The target is the bacterial Ig-like domain-containing protein from Veronia.

Target sequence: MKKFVTTAAMILASTFAFSASALDMKVIPNSGSAWVEVHNNGVPVAGATVTVDGNSYTTPESGLLFVRISDDEDDRYVFTAEDMAGNKVSKTRLVYKD

Starting minibinder: SLALPVAVFVEVALKRGKTPEDVLKDKALRNEAIDKMYDYLKKNGPGFQPSKRDINDFIRNEGDEILEAASRLFAAELAQ

The predicted pose of the binder on its target:
Amino acid sequence: MKKFVTTAAMILASTFAFSASALDMKVIPNSGSAWVEVHNNGVPVAGATVTVDGNSYTTPESGLLFVRISDDEDDRYVFTAEDMAGNKVSKTRLVYKD
Amino acid sequence: SLALPVAVFVEVALKRGKTPEDVLKDKALRNEAIDKMYDYLKKNGPGFQPSKRDINDFIRNEGDEILEAASRLFAAELAQ
Repeated sequence: MKKFVTTAAMILASTFAFSASALDMKVIPNSGSAWVEVHNNGVPVAGATVTVDGNSYTTPESGLLFVRISDDEDDRYVFTAEDMAGNKVSKTRLVYKD
Repeated sequence: SLALPVAVFVEVALKRGKTPEDVLKDKALRNEAIDKMYDYLKKNGPGFQPSKRDINDFIRNEGDEILEAASRLFAAELAQ
């Protein structure tokens, strides 16, 4: 019991700290769509997987994607980026339809 | 950050003997930058292809960040 709880806490803390400090993502909503840039310490990350609204996209050499959100209503969407090493970062943004 | 628009602004500025600020403020130079971004994103982007209006809106909204980084890179290129 004691050992298991300690291990779980360490895993959770490590996951949060690593994601916050290494991989980063900038999400800029634009009229039912969003610009998404994935970078690590200011360097664009190619080959990262960006997931939003049930769809997945792979970042090109620029690290910059333009993604379409197909819903007709304004809503909050969770954008998740994962690099090839398995590092993850998530951000939530409100996406307006105009 | 914003590597693609920064690189394109510097490229257009150097090509035309202008500054990154001129690229942001001068419609003809800004349109040249938009066209270059459009072509790159068309050929290399697995996502949805933005219109040139989408790119213009992006530049308008992020112009200060783009200009700050582009001006630093431009100055470094001229110093070489």

All structures and effects on binding described here are computed rather than measured, and may be mistaken.

## K to F at position 36

The modelled interface deteriorates with K to F at position 36, compared with the starting design, which serves as the first baseline. K36, in the binder's third helix, has no lasting contact with the target, yet the mutant cannot be placed reliably. The contacts do not explain this, and the mutation is dropped.

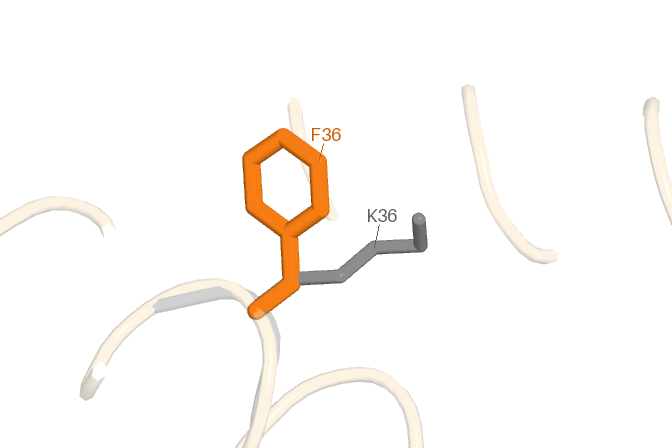
K to F at position 36, overlaid on the baseline pose, with the old side chain gray and the new one orange; target residues, blue in close-ups, are too distant to appear. Here and below, any dashes link polar atoms that lie close in one sampled model; some don't hold up in repeat predictions, and the text doesn't count them.

## Q to W at position 49

With Q to W at position 49, the modelled interface deteriorates. This binder loop residue only grazes target F66, and tryptophan leaves the binding arrangement uncertain. Having an aromatic neighbour is apparently not enough to make a large ring useful, so Q49 stays.

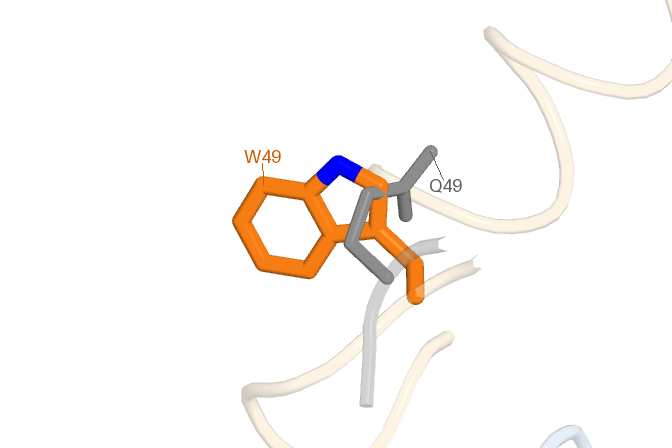
Q to W at position 49, overlaid on the baseline pose, with no target residue in range.

## N to Y at position 44

Changing N to Y at position 44 makes the modelled interface deteriorate. N44, in the binder's third helix, brushes target P60. Tyrosine can stack against proline, but this mutant has no dependable placement, perhaps because the ring is too bulky here.

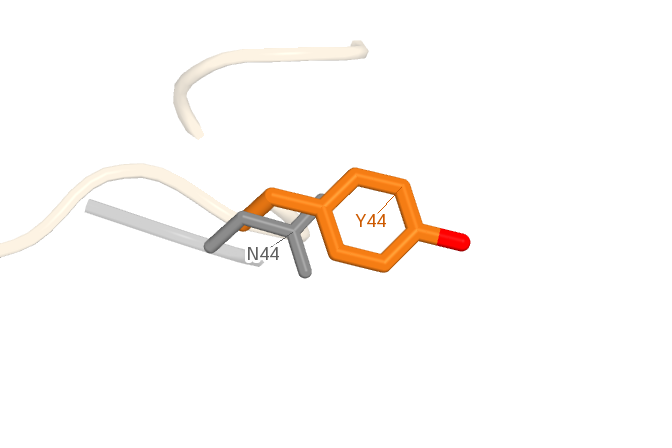
N to Y at position 44, with no target residue near enough to draw.

## N to M at position 44

The modelled interface also deteriorates with N to M at position 44. The light touch on target P60 gives way to an uncertain complex. Methionine is flexible where tyrosine is rigid, so their shared problem may be added hydrophobic bulk more than shape. The baseline keeps N44.

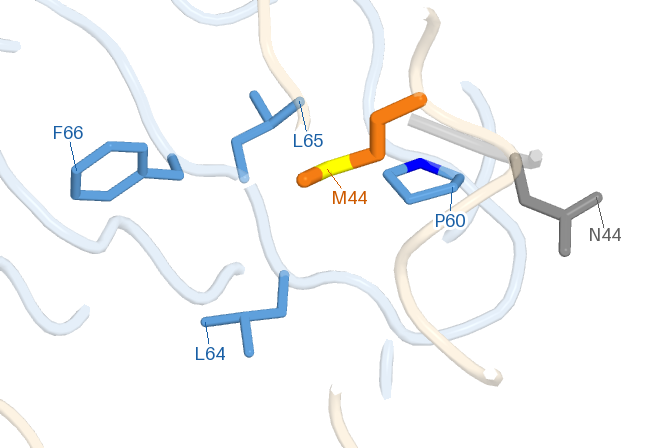
N to M at position 44, with target P60, L64, L65 and F66.

## F to W at position 48

For F to W at position 48, the modelled interface deteriorates. F48, in a binder loop, rests against target F66 and R68, and its backbone hydrogen bonds to that of F66. The mutant has no well-defined fit and is set aside. The larger ring may keep the loop from lying along this target strand.

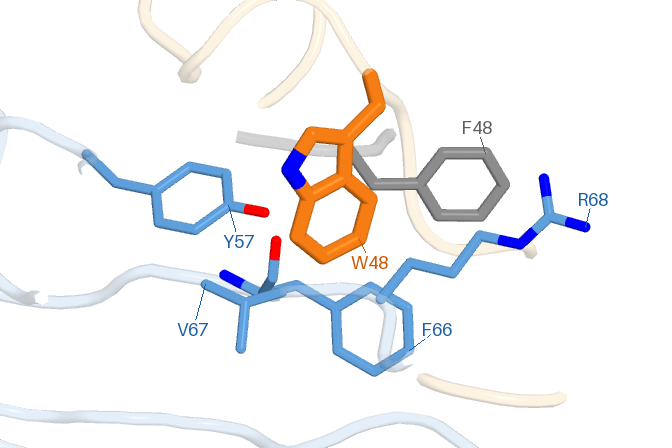
F to W at position 48, overlaid on the baseline pose, with target Y57, F66, V67 and R68.

## E to R at position 62

Reversing a charge, E to R at position 62, causes the modelled interface to deteriorate. From the binder's fourth helix, E62 forms a salt bridge with target K26 and lies against I28. Arginine probably turns that attraction into repulsion, and the binder's position becomes unclear. E62 is retained.

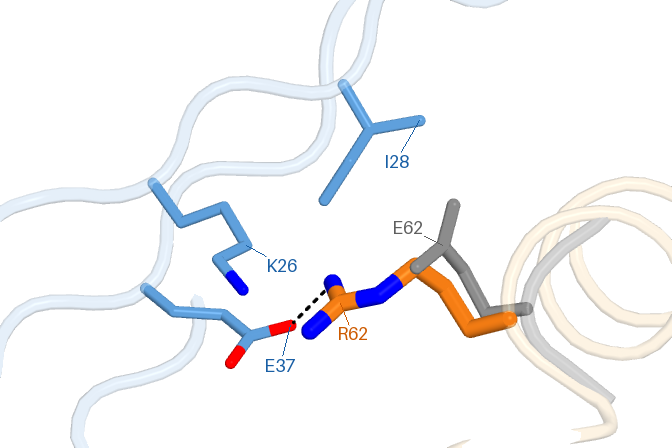
E to R at position 62, with target K26, I28 and E37.

## P to V at position 50

The mutant with P to V at position 50 shows a deterioration in the modelled interface. Binder P50 sits in a loop against the rings of target W35 and F66. Valine is also hydrophobic but yields no reliable complex, suggesting that proline's ring shape or backbone restraint matters.

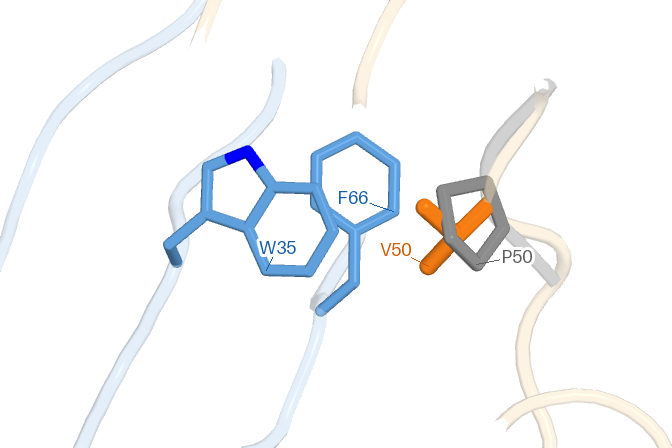
P to V at position 50, overlaid on the baseline pose, with target W35 and F66.

## E to R at position 65

After E to R at position 65, the modelled interface deteriorates. E65, on the binder's fourth helix, makes a salt bridge with target K26, while the mutant cannot be positioned with confidence. As at position 62, a positive charge facing the lysine is the likely problem, and glutamate stays.

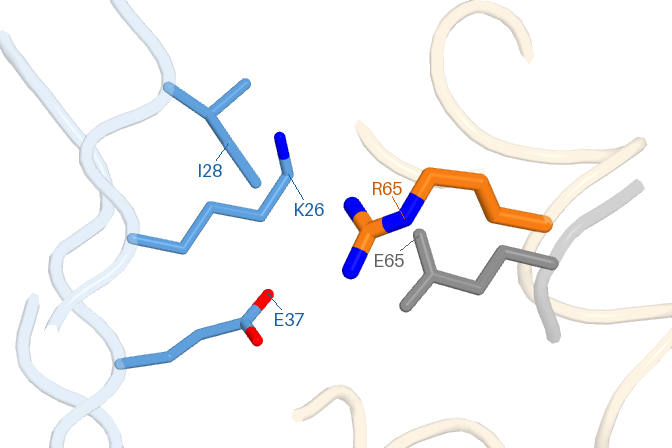
E to R at position 65, with target K26, I28 and E37.

## P to E at position 50

The modelled interface deteriorates on changing P to E at position 50. Proline's fit against target W35 and F66 is replaced by an uncertain arrangement. Charge may suit these rings poorly, but valine also loses, so removing proline is the simpler explanation. P50 remains.

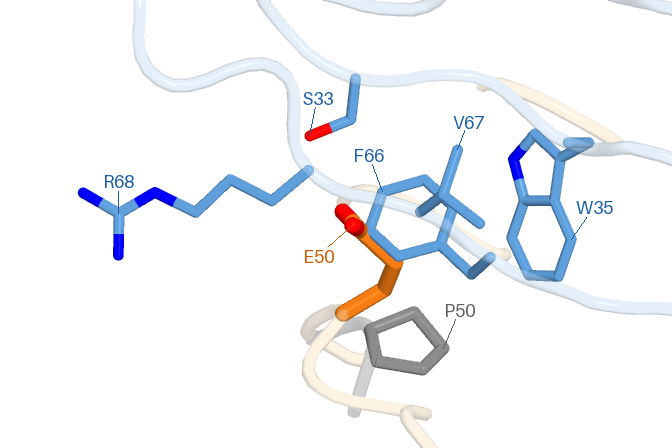
P to E at position 50, overlaid on the baseline pose, with target S33, W35, F66, V67 and R68.

## L to K at position 2

L to K at position 2 leads the modelled interface to deteriorate. L2, in the binder's N-terminal loop, leans on target K26. Leucine can cover a lysine's hydrocarbon stem, whereas another lysine may repel its charged tip. The mutant has no clear binding mode and is not kept.

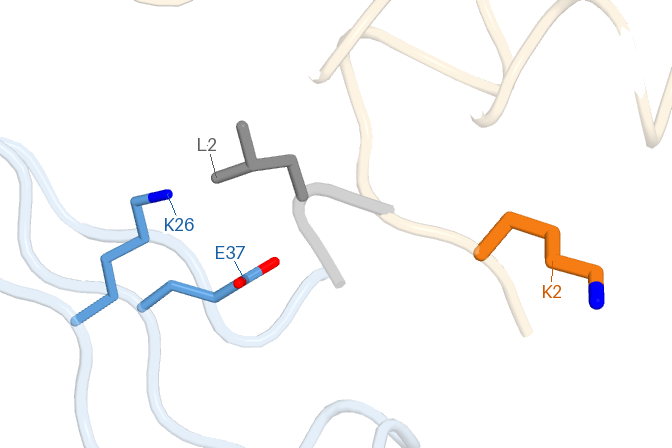
L to K at position 2, overlaid on the baseline pose, with target K26 and E37.

## S to T at position 51

With S to T at position 51, the modelled interface improves, and this mutant becomes the baseline. Neither residue at this binder loop position touches the target consistently, but the binder shifts on the target. Direct contacts do not explain the gain; threonine's branched side chain may influence the loop's shape.

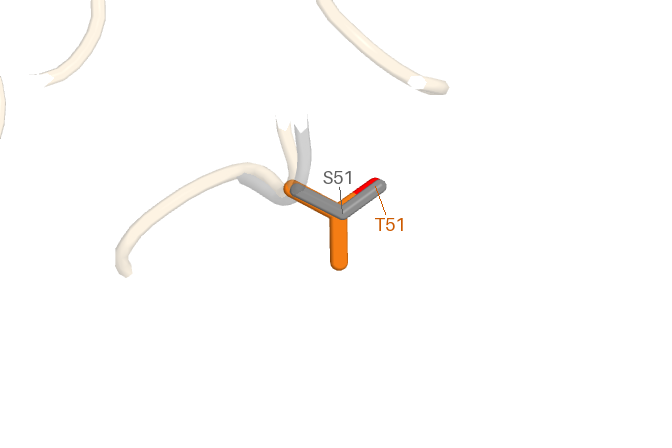
S to T at position 51, with the old binder overlaid on the new pose and no target residue in range.

## A to L at position 3

Against the T51 baseline, A to L at position 3 makes the modelled interface deteriorate. A3, in the binder's first helix, nestles against target P44 and hydrogen bonds through its backbone to target E37. Leucine leaves the placement in doubt, possibly by blocking that close approach, so alanine stays.

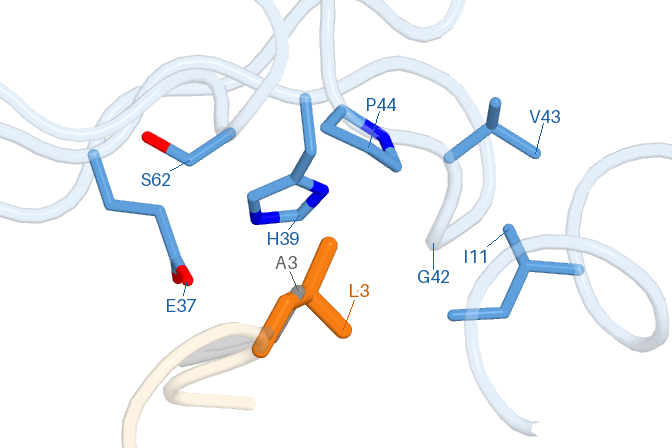
A to L at position 3, with target residues including E37, H39, P44 and S62.

## F to I at position 48

The modelled interface deteriorates with F to I at position 48. In the shifted baseline, binder F48 lies against target R68; with isoleucine, no trustworthy complex emerges. Since tryptophan also loses, the site seems to prefer a flat ring of phenylalanine's size, and F48 is kept.

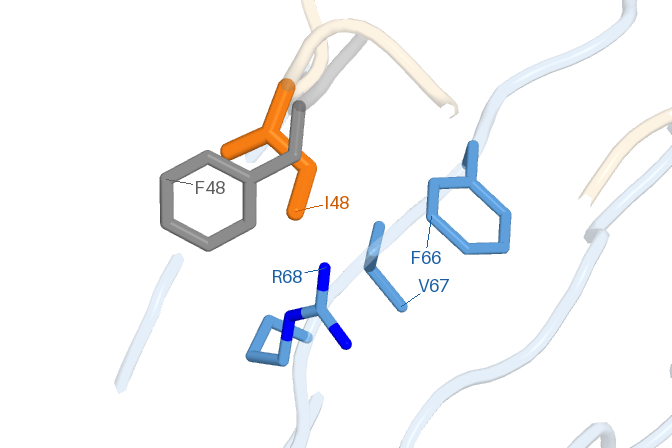
F to I at position 48, with target F66, V67 and R68.

## P to G at position 46

Changing P to G at position 46 improves the modelled interface greatly. In the current baseline, this binder loop proline has no persistent target contact, while glycine lightly touches target Y57, T58, P60 and L65. Elsewhere, binder Y40 gains a hydrogen bond to the backbone of target S62, and binder F48 gains packing against target V67. Glycine allows backbone angles that proline forbids, which may let the loop and its neighbours settle closer. G46 joins T51 in the baseline.

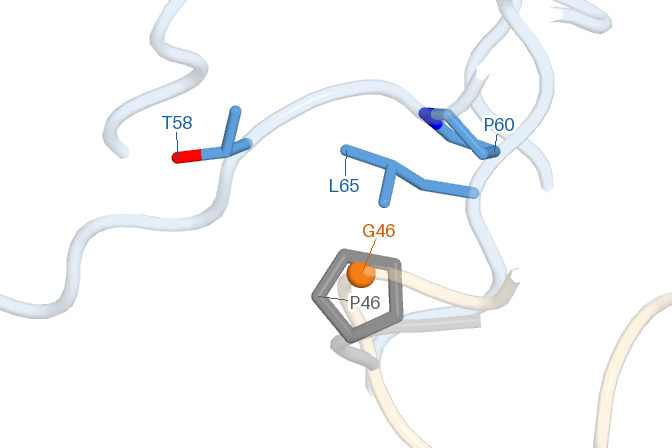
P to G at position 46, with target T58, P60 and L65.

## L to R at position 4

For L to R at position 4, the modelled interface deteriorates sharply. L4, in the binder's first helix, sits against target S62 and L64, but arginine finds no regular partner. Binder A3 also loses its packing with target P44, and binder Y40 its hydrogen bond to the S62 backbone. Leucine, which stays, appears to be a hydrophobic anchor that supports nearby contacts.

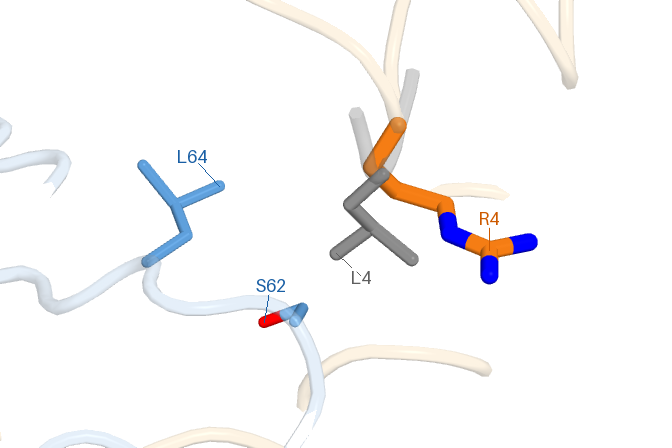
L to R at position 4, with target S62 and L64.

## D to P at position 54

D to P at position 54 brings a large deterioration in the modelled interface. In the baseline, binder D54 touches target F66 and forms a salt bridge with R68. Proline removes the charge and may distort the binder's fourth helix, where it sits. Either could explain why the mutant has no dependable fit, and D54 is retained.

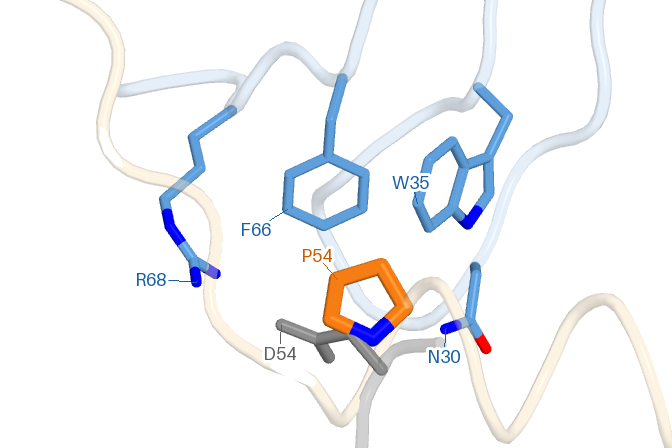
D to P at position 54, overlaid on the baseline pose, with target N30, W35, F66 and R68.

## N to E at position 44

The modelled interface improves with N to E at position 44, which is carried forward. Where asparagine only skims target P60, glutamate packs against P60 and S62 and hydrogen bonds to both the backbone and side chain of S62. Binder Y40 gives up its own hydrogen bond and packing with that serine. Reach combined with a good hydrogen bond acceptor may be what tyrosine and methionine lack, although those mutants come from an earlier baseline.

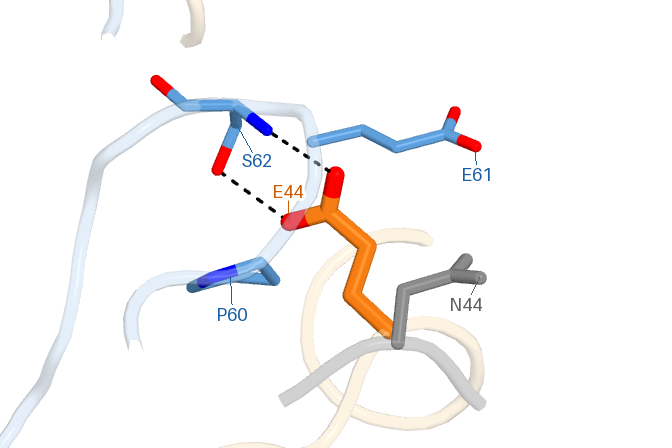
N to E at position 44, with target P60, E61 and S62.

## F to L at position 58

F to L at position 58 leaves the modelled interface essentially unchanged. F58, in the binder's fourth helix, spans target I28 and W35, whereas leucine reaches only W35. Binder L2 now meets target I28, and binder D54 gains a hydrogen bond to target N30, which may offset the loss. The baseline keeps F58.

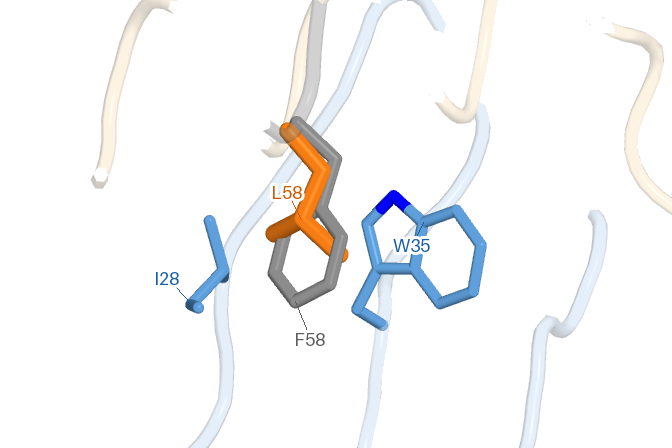
F to L at position 58, with the old binder overlaid on the new pose beside target I28 and W35.

## The resulting design

The best design combines S to T at position 51, P to G at position 46 and N to E at position 44. Its modelled interface improves greatly on the start and is predicted with confidence.

Final sequence: SLALPVAVFVEVALKRGKTPEDVLKDKALRNEAIDKMYDYLKKEGGGFQPTKRDINDFIRNEGDEILEAASRLFAAELAQ

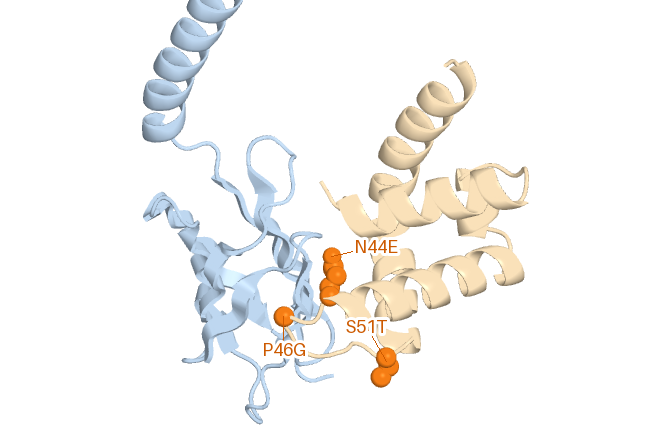
The whole final complex, with the target pale blue, the binder pale orange and the side chains that differ from the start as orange spheres.

## What the predictions favor

The predictions favor a binder that covers target W35 and F66 with well-fitted hydrophobic groups. Binder L41, P50, I55 and F58 gather around W35, while F48 contacts target Y57 and F66 to R68 and pairs its backbone with F66. Phenylalanine is preferred at position 48 and proline at 50, whereas position 58 also accepts leucine. Nearby, glycine is favored at 46, threonine at 51 and aspartate over proline at 54.

Around this core, the favored binder has leucine at 2 against target K26, a small residue at 3 with its backbone bonded to target E37, and leucine at 4 against target L64. Glutamate suits position 44, bonding to target S62, and positions 62 and 65, which in the final design meet target I28 and K26 respectively.

The predictions argue against positive charges at binder positions 2, 4, 62 and 65, added hydrophobic bulk at 3 and 44, and large aromatic rings at 36 and 49.